The starting design is a 124-residue nanobody, modelled against a DUF3783 domain-containing protein from Butyricicoccus.

Target: MQVFLFHVPLKTEKQVAQLLRPYGISVRTISREQYTVPLGVLLGLRKAGRMLPSLGLEFAEPMLLMHGLPDDMVDAVLAQLKAAKISIDLKAITTPTNLEWNAMQMYAELRREREKFFANRK

Starting nanobody: QVQLVESVGGLVQPGDSLRLSCAASGPISSFRSMAWFRQVPGKEREFVSHISRSGYTFYADSVEGRFTISRDSAKRTVYLQMNTLAPEDTAAYYCAAAKHPVLYQGWPGAYDSWGQGTLVTVSS

Modelled complex:
Amino acid sequence: MQVFLFHVPLKTEKQVAQLLRPYGISVRTISREQYTVPLGVLLGLRKAGRMLPSLGLEFAEPMLLMHGLPDDMVDAVLAQLKAAKISIDLKAITTPTNLEWNAMQMYAELRREREKFFANRK
Amino acid sequence: QVQLVESVGGLVQPGDSLRLSCAASGPISSFRSMAWFRQVPGKEREFVSHISRSGYTFYADSVEGRFTISRDSAKRTVYLQMNTLAPEDTAAYYCAAAKHPVLYQGWPGAYDSWGQGTLVTVSS
Repeated sequence: MQVFLFHVPLKTEKQVAQLLRPYGISVRTISREQYTVPLGVLLGLRKAGRMLPSLGLEFAEPMLLMHGLPDDMVDAVLAQLKAAKISIDLKAITTPTNLEWNAMQMYAELRREREKFFANRK
Repeated sequence: QVQLVESVGGLVQPGDSLRLSCAASGPISSFRSMAWFRQVPGKEREFVSHISRSGYTFYADSVEGRFTISRDSAKRTVYLQMNTLAPEDTAAYYCAAAKHPVLYQGWPGAYDSWGQGTLVTVSS
């Protein structure tokens, strides 16, 4: 059970790690140098192949990724973030499909989904 | 595809209670999330309540403490117990479901399946 954080201050990373430690959930911040690495490689689910060079671009906002959490642990993460007033809008759960993506692709998809939500509110 | 059907709503008076049910045409064990939304004509669909497969519940602020969501997997049904009803609760109520965990409970686009809606009227 793992949580990846992207573009999160060190203080917030430590706070999230402390909140999730009792659940056996590991917390790791992914640096922007690794944003072109496939998520499955970052998770150690596959061997690193030929790596694309990092663009060095930081995200404009934080992102959170959950891997290998059963439904009750996903609920626990969401409840802990809410109780601690930690605001991370972009959240995802790994799937077989998105494990092939890198963090750049995940970030773009989550922002696109949020944009569709605002468009549908009318 | 699984169909969701809400129970008949009704006309009630302020302070009354009403329980809505939403029956699924197939097993709800494949639904990781189920929810209720409501809509007043001419307005956007509004989040009411959500329940995860593991039993975590989440409510809109306007209904918290008055409404209770529950599910019964054996009956393939989700319920919304609505207590202390007020005229502002008048709306068409929709049942919704997703086959994935919903990280944004209040986003209508997070849900894959929808009921046709049932009207609840609280007289003023």

Residues are numbered sequentially along each chain, not by an antibody scheme. All structures and binding outcomes here are computed, not measured in a laboratory.

The nanobody's CDR1 and CDR2 loops meet a target helix carrying Asp71, Asp75 and Lys82. CDR3 lies against strand residues Met66 and Lys91 to Ile93, and reaches another helix at Arg114 and Phe117. Each candidate mutates the reference, the best design so far, which at first is this starting nanobody.

## Candidate 1: position 56

The binder's Tyr56, in CDR2, rests against the target's Asp75 and Ala79. Does p.Tyr56His make the nanobody a weaker binder?

Yes, it is predicted to be much weaker. No reliable binding pose emerges, so new contacts are unknown. Histidine's smaller, more polar ring may cover this stretch of helix poorly.

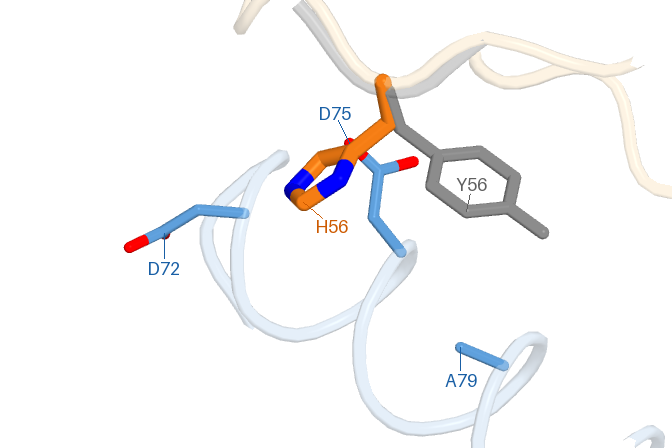
p.Tyr56His overlaid on the reference pose near Asp75 and Ala79, with the old side chain gray, the new one orange and target residues blue. Only one of the repeated predictions is pictured each time, with dashes for its possible hydrogen bonds; the description keeps to bonds found in a majority of the models.

## Candidate 2: position 107

In CDR3, Trp107 lies against the target's Arg114 and Phe117. True or false: p.Trp107Ile strengthens binding?

False; predicted binding weakens, and the nanobody's placement becomes uncertain. Isoleucine is hydrophobic too, but probably cannot replace a broad, flat ring against arginine and phenylalanine.

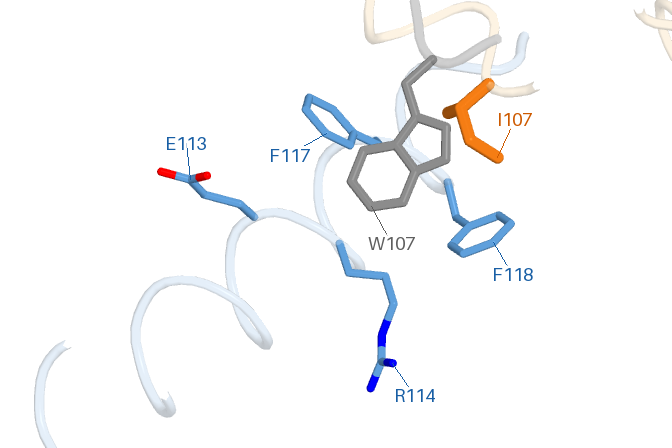
p.Trp107Ile near the target's Arg114, Phe117 and Phe118.

## Candidate 3: positions 103 and 104

CDR3's Leu103 nestles among the target's Met66, Leu78, Lys91, Ala92 and Ile93. Its neighbour Tyr104 touches target Asp89 and hydrogen-bonds to the backbone of Asp89 and Lys91. What would you expect from p.Leu103Asn/p.Tyr104Asn?

Expect much weaker binding, with no dependable pose. Putting a polar amide into leucine's largely greasy site could be costly, though this pair alone cannot separate the two mutations.

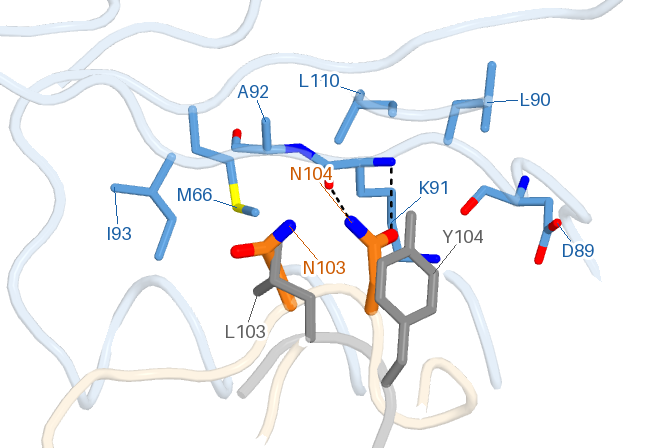
p.Leu103Asn/p.Tyr104Asn beside the target's Met66 and Asp89 to Ile93.

## Candidate 4: position 104

Tyr104 still meets the target at Asp89 and Lys91. Does p.Tyr104Asn by itself weaken binding?

No, the prediction is stronger binding, and this becomes the reference. Asn104 hydrogen-bonds to Lys91, while the binder's Trp107 trades contact with target Phe117 for Asp89. A compact polar group seems sufficient at this strand edge, which points to p.Leu103Asn as the trouble in the previous pair.

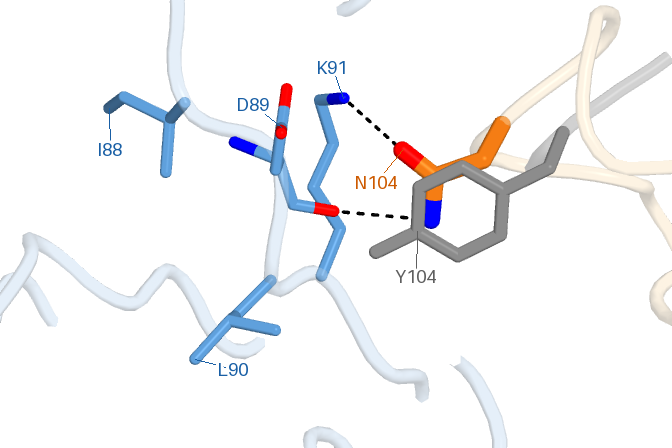
p.Tyr104Asn beside the target's Asp89 and Lys91.

## Candidate 5: position 53

In the new reference, CDR2's Arg53 only grazes the target's Asp71. True or false: p.Arg53His strengthens binding?

False; predicted binding is essentially unchanged, and the reference stays. His53 brushes Asp71 and Asp75. CDR2 gains some contact with that helix, while binder Pro101 loses target Ile93. Neither side chain appears to contribute much here.

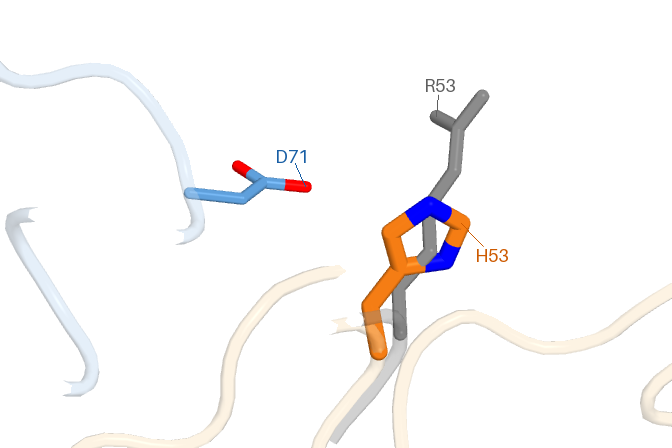
p.Arg53His near the target's Asp71.

## Candidate 6: positions 52 and 58

Within CDR2, Ser52 hydrogen-bonds to the target's Asp75, and Phe58 leans on its Lys82. What would you expect from p.Ser52Lys/p.Phe58Tyr?

Expect far weaker binding, and no convincing pose. Lysine complements aspartate in charge but may be too long for this spot; tyrosine's added hydroxyl could also interfere. Neither mutation can be singled out.

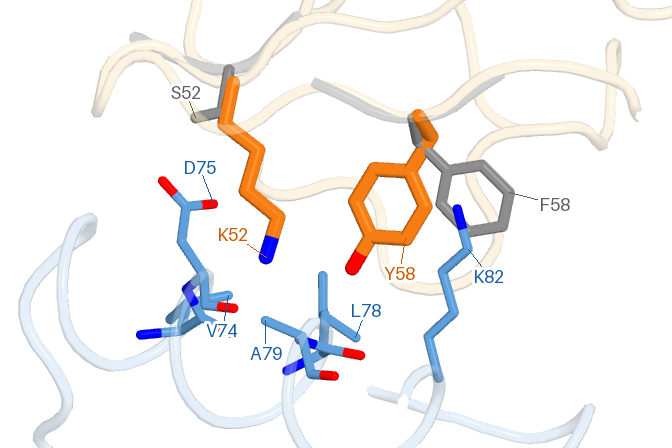
p.Ser52Lys/p.Phe58Tyr overlaid on the reference pose near the target's Asp75, Leu78 and Lys82.

## Candidate 7: position 111

CDR3's Tyr111 makes no consistent contact with the target. Does p.Tyr111Asn weaken binding?

Yes, predicted binding drops, and the pose becomes uncertain. Target contacts do not explain this; perhaps the ring supports the shape of CDR3.

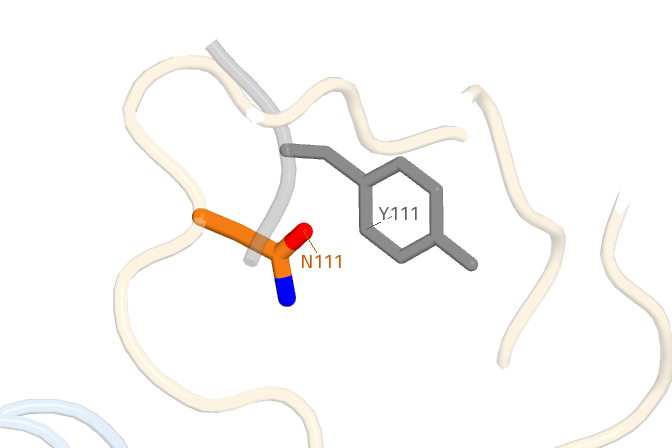
p.Tyr111Asn, with no target residue near enough to draw.

## Candidate 8: position 109

Gly109, also in CDR3, has no lasting hold on the target. True or false: p.Gly109Asp strengthens binding?

False; computed binding is about the same, so glycine stays. Asp109 touches target Phe117, and the binder's Tyr56 and Phe58 pick up target Ala76 and Ala79, respectively. Extra contacts need not bring a net gain.

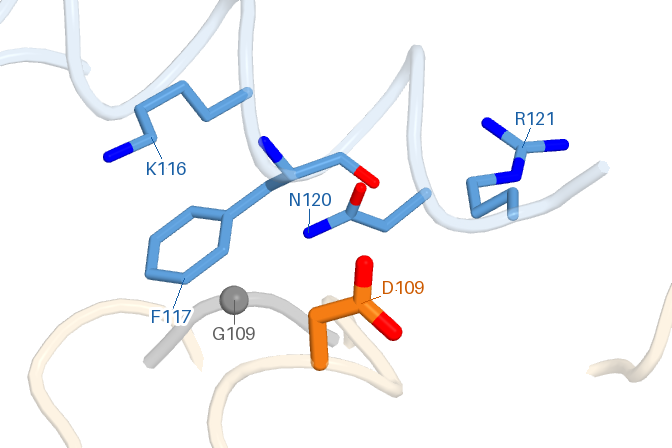
p.Gly109Asp near the target's Phe117 and Arg121.

## Candidate 9: position 56

Back in CDR2, Tyr56 covers the target's Asp75 and Ala79. What would you expect from p.Tyr56Arg?

Expect weaker binding, with no settled pose. A positive charge looks attractive beside aspartate, but together with the histidine result, this suggests that tyrosine's broad ring matters more.

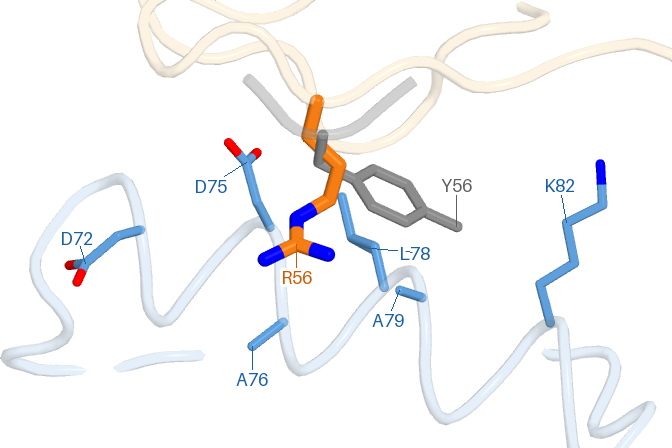
p.Tyr56Arg along the target helix bearing Asp75, Ala76 and Ala79.

## Candidate 10: position 109

The binder's Gly109 still lacks a regular target partner. Does p.Gly109Glu weaken binding?

No, it is predicted to strengthen binding, and it joins the reference. Glu109 lies against target Phe117, binder Trp107 regains that same ring, and the backbone of binder Tyr59 hydrogen-bonds to target Lys82. Glutamate is one methylene longer than aspartate, which may let it cover the ring while keeping its charge exposed.

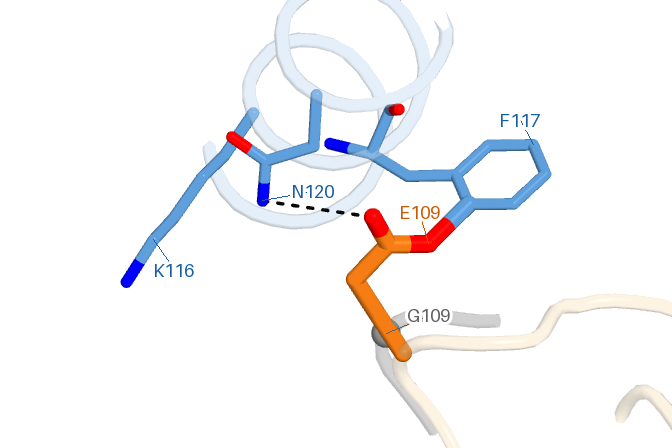
p.Gly109Glu near the target's Lys116, Phe117 and Asn120.

## Candidate 11: position 54

CDR2's Ser54 touches the target's Asp72 and hydrogen-bonds to Asp75. True or false: p.Ser54Thr strengthens binding?

False; modelled binding gets weaker. Thr54 keeps those interactions and adds Asp71, but binder Leu103 loses target Met66. The extra methyl may nudge the nanobody out of its best fit.

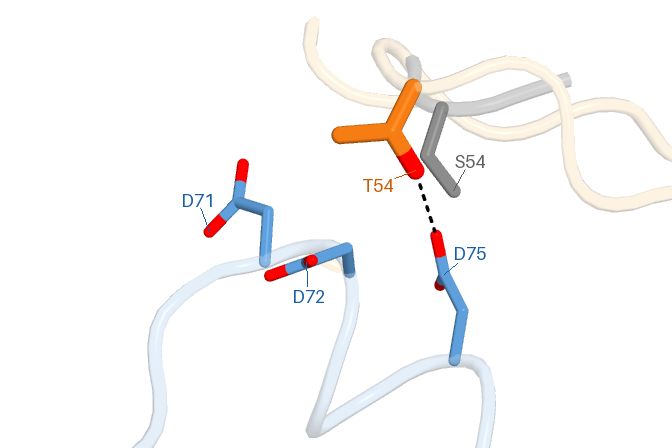
p.Ser54Thr among the target's Asp71, Asp72 and Asp75.

## Candidate 12: position 52

The binder's Ser52 also hydrogen-bonds to the target's Asp75. What would you expect from p.Ser52Thr?

Expect stronger binding; this mutation is carried forward. Thr52 keeps the hydrogen bond and sits snugly against Asp75. CDR1's Arg32 gains contact with target Asp71 and a salt bridge to Asp75. Here the methyl seems to fill spare room without displacing the hydroxyl.

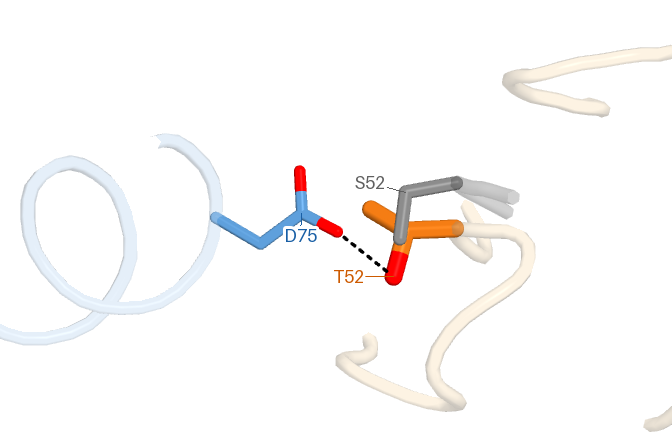
p.Ser52Thr beside the target's Asp75.

## Candidate 13: positions 33 and 110

Neither Ser33 in CDR1 nor Ala110 in CDR3 touches the target consistently. Does p.Ser33Ala/p.Ala110Tyr weaken binding?

No, predicted binding is much stronger, and both enter the reference. Neither new residue makes steady target contact, although binder Trp107 now reaches target Phe118. Better support for the loops is plausible, but the contacts leave the size of the gain unexplained, and neither mutation can take sole credit.

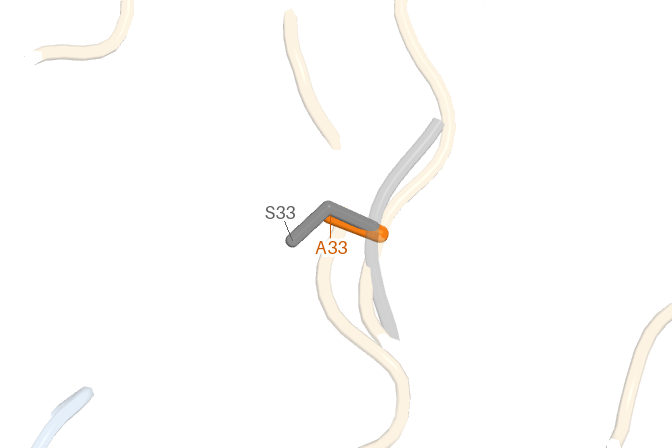
p.Ser33Ala, one mutation of the pair, with no target residue near enough to draw.

## Candidate 14: position 107

The binder's Trp107 now spans the target's Asp89, Arg114, Phe117 and Phe118. True or false: p.Trp107Asn strengthens binding?

False; predicted binding falls sharply. Asn107 retains only Phe117. Binder Pro108 also meets that ring, but Glu109 loses the salt bridge it has by now formed with target Arg121. As with isoleucine, a smaller side chain apparently cannot fill tryptophan's place.

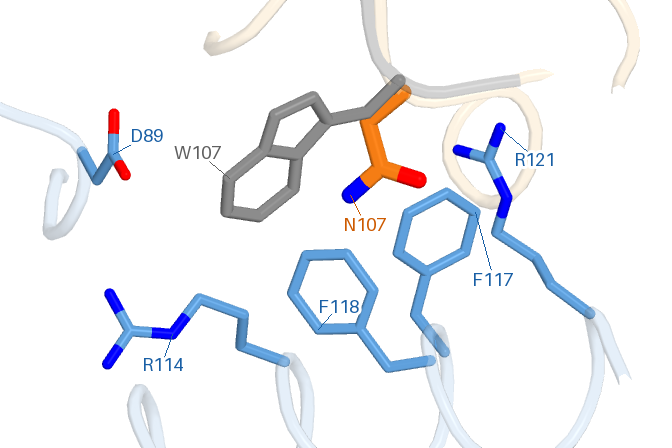
p.Trp107Asn among the target's Asp89, Arg114, Phe117, Phe118 and Arg121.

## Candidate 15: position 58

CDR2's Phe58 now lies across the target's Leu78, Ala79 and Lys82. What would you expect from p.Phe58Ile?

Expect weaker binding. Ile58 touches only Lys82, suggesting that a short, branched side chain lacks the ring's reach along the helix.

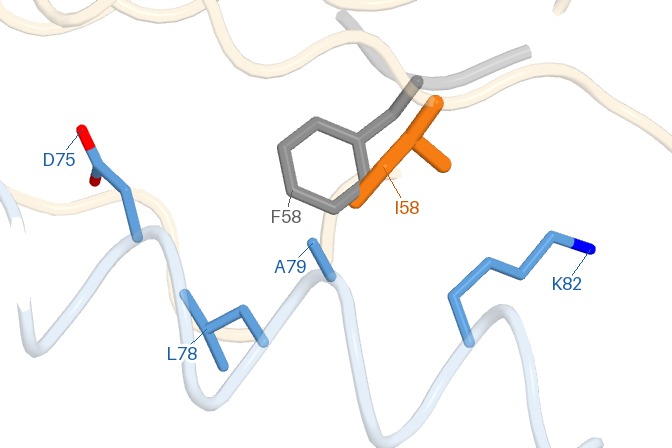
p.Phe58Ile beside the target's Leu78, Ala79 and Lys82.

## Candidate 16: position 103

The binder's Leu103 contacts the target's Met66, Lys91, Ala92 and Ile93, and its backbone hydrogen-bonds to Lys91. Does p.Leu103Met weaken binding?

Yes, the predicted loss is large. Met103 keeps those partners and adds Val74, while the salt bridge from framework Asp61 to target Lys82 disappears. The local contacts hardly explain such a drop; the site may favor leucine's branched shape over a longer, flexible chain.

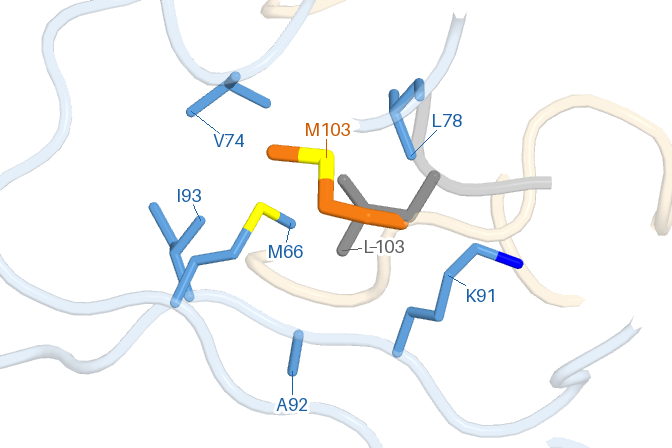
p.Leu103Met among the target's Met66, Val74 and Lys91 to Ile93.

## What this target wants

The best design is candidate 13, carrying p.Ser33Ala/p.Ser52Thr/p.Tyr104Asn/p.Gly109Glu/p.Ala110Tyr. It has a confidently modelled interface and is predicted to bind far better than the start.

Final nanobody: QVQLVESVGGLVQPGDSLRLSCAASGPISSFRAMAWFRQVPGKEREFVSHITRSGYTFYADSVEGRFTISRDSAKRTVYLQMNTLAPEDTAAYYCAAAKHPVLNQGWPEYYDSWGQGTLVTVSS

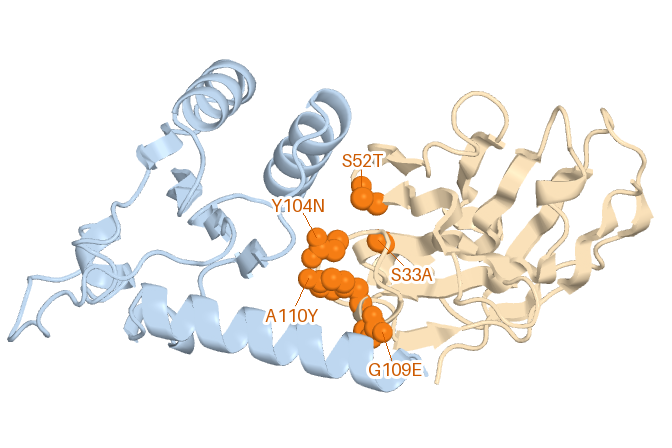
The final complex, with the target pale blue, the binder pale orange and mutated side chains as orange spheres.

Against the target's acidic helix, the predictions favor small hydroxyl-bearing residues, Thr52 and Ser54, hydrogen-bonding to Asp75, with binder Arg32 bridging Asp71 and Asp75. The binder's aromatic Tyr56 and Phe58 cover the helix toward Lys82.

In CDR3, they favor Leu103 in the hydrophobic site by target Met66 and Ile93, and polar Asn104 at the strand edge. Trp107 supplies a large ring against target Arg114, Phe117 and Phe118, while Glu109 reaches Phe117 and Arg121. Away from direct contact, they favor keeping the binder's Tyr111 and the Ala33/Tyr110 pair.

The predictions argue against replacing the binder's rings at 56, 58, 107 and 111 with smaller or non-aromatic side chains, adding bulk at 54, or exchanging Leu103 even for methionine. Positive charge alone does not appear to suit the acidic helix: the side chain also has to fit.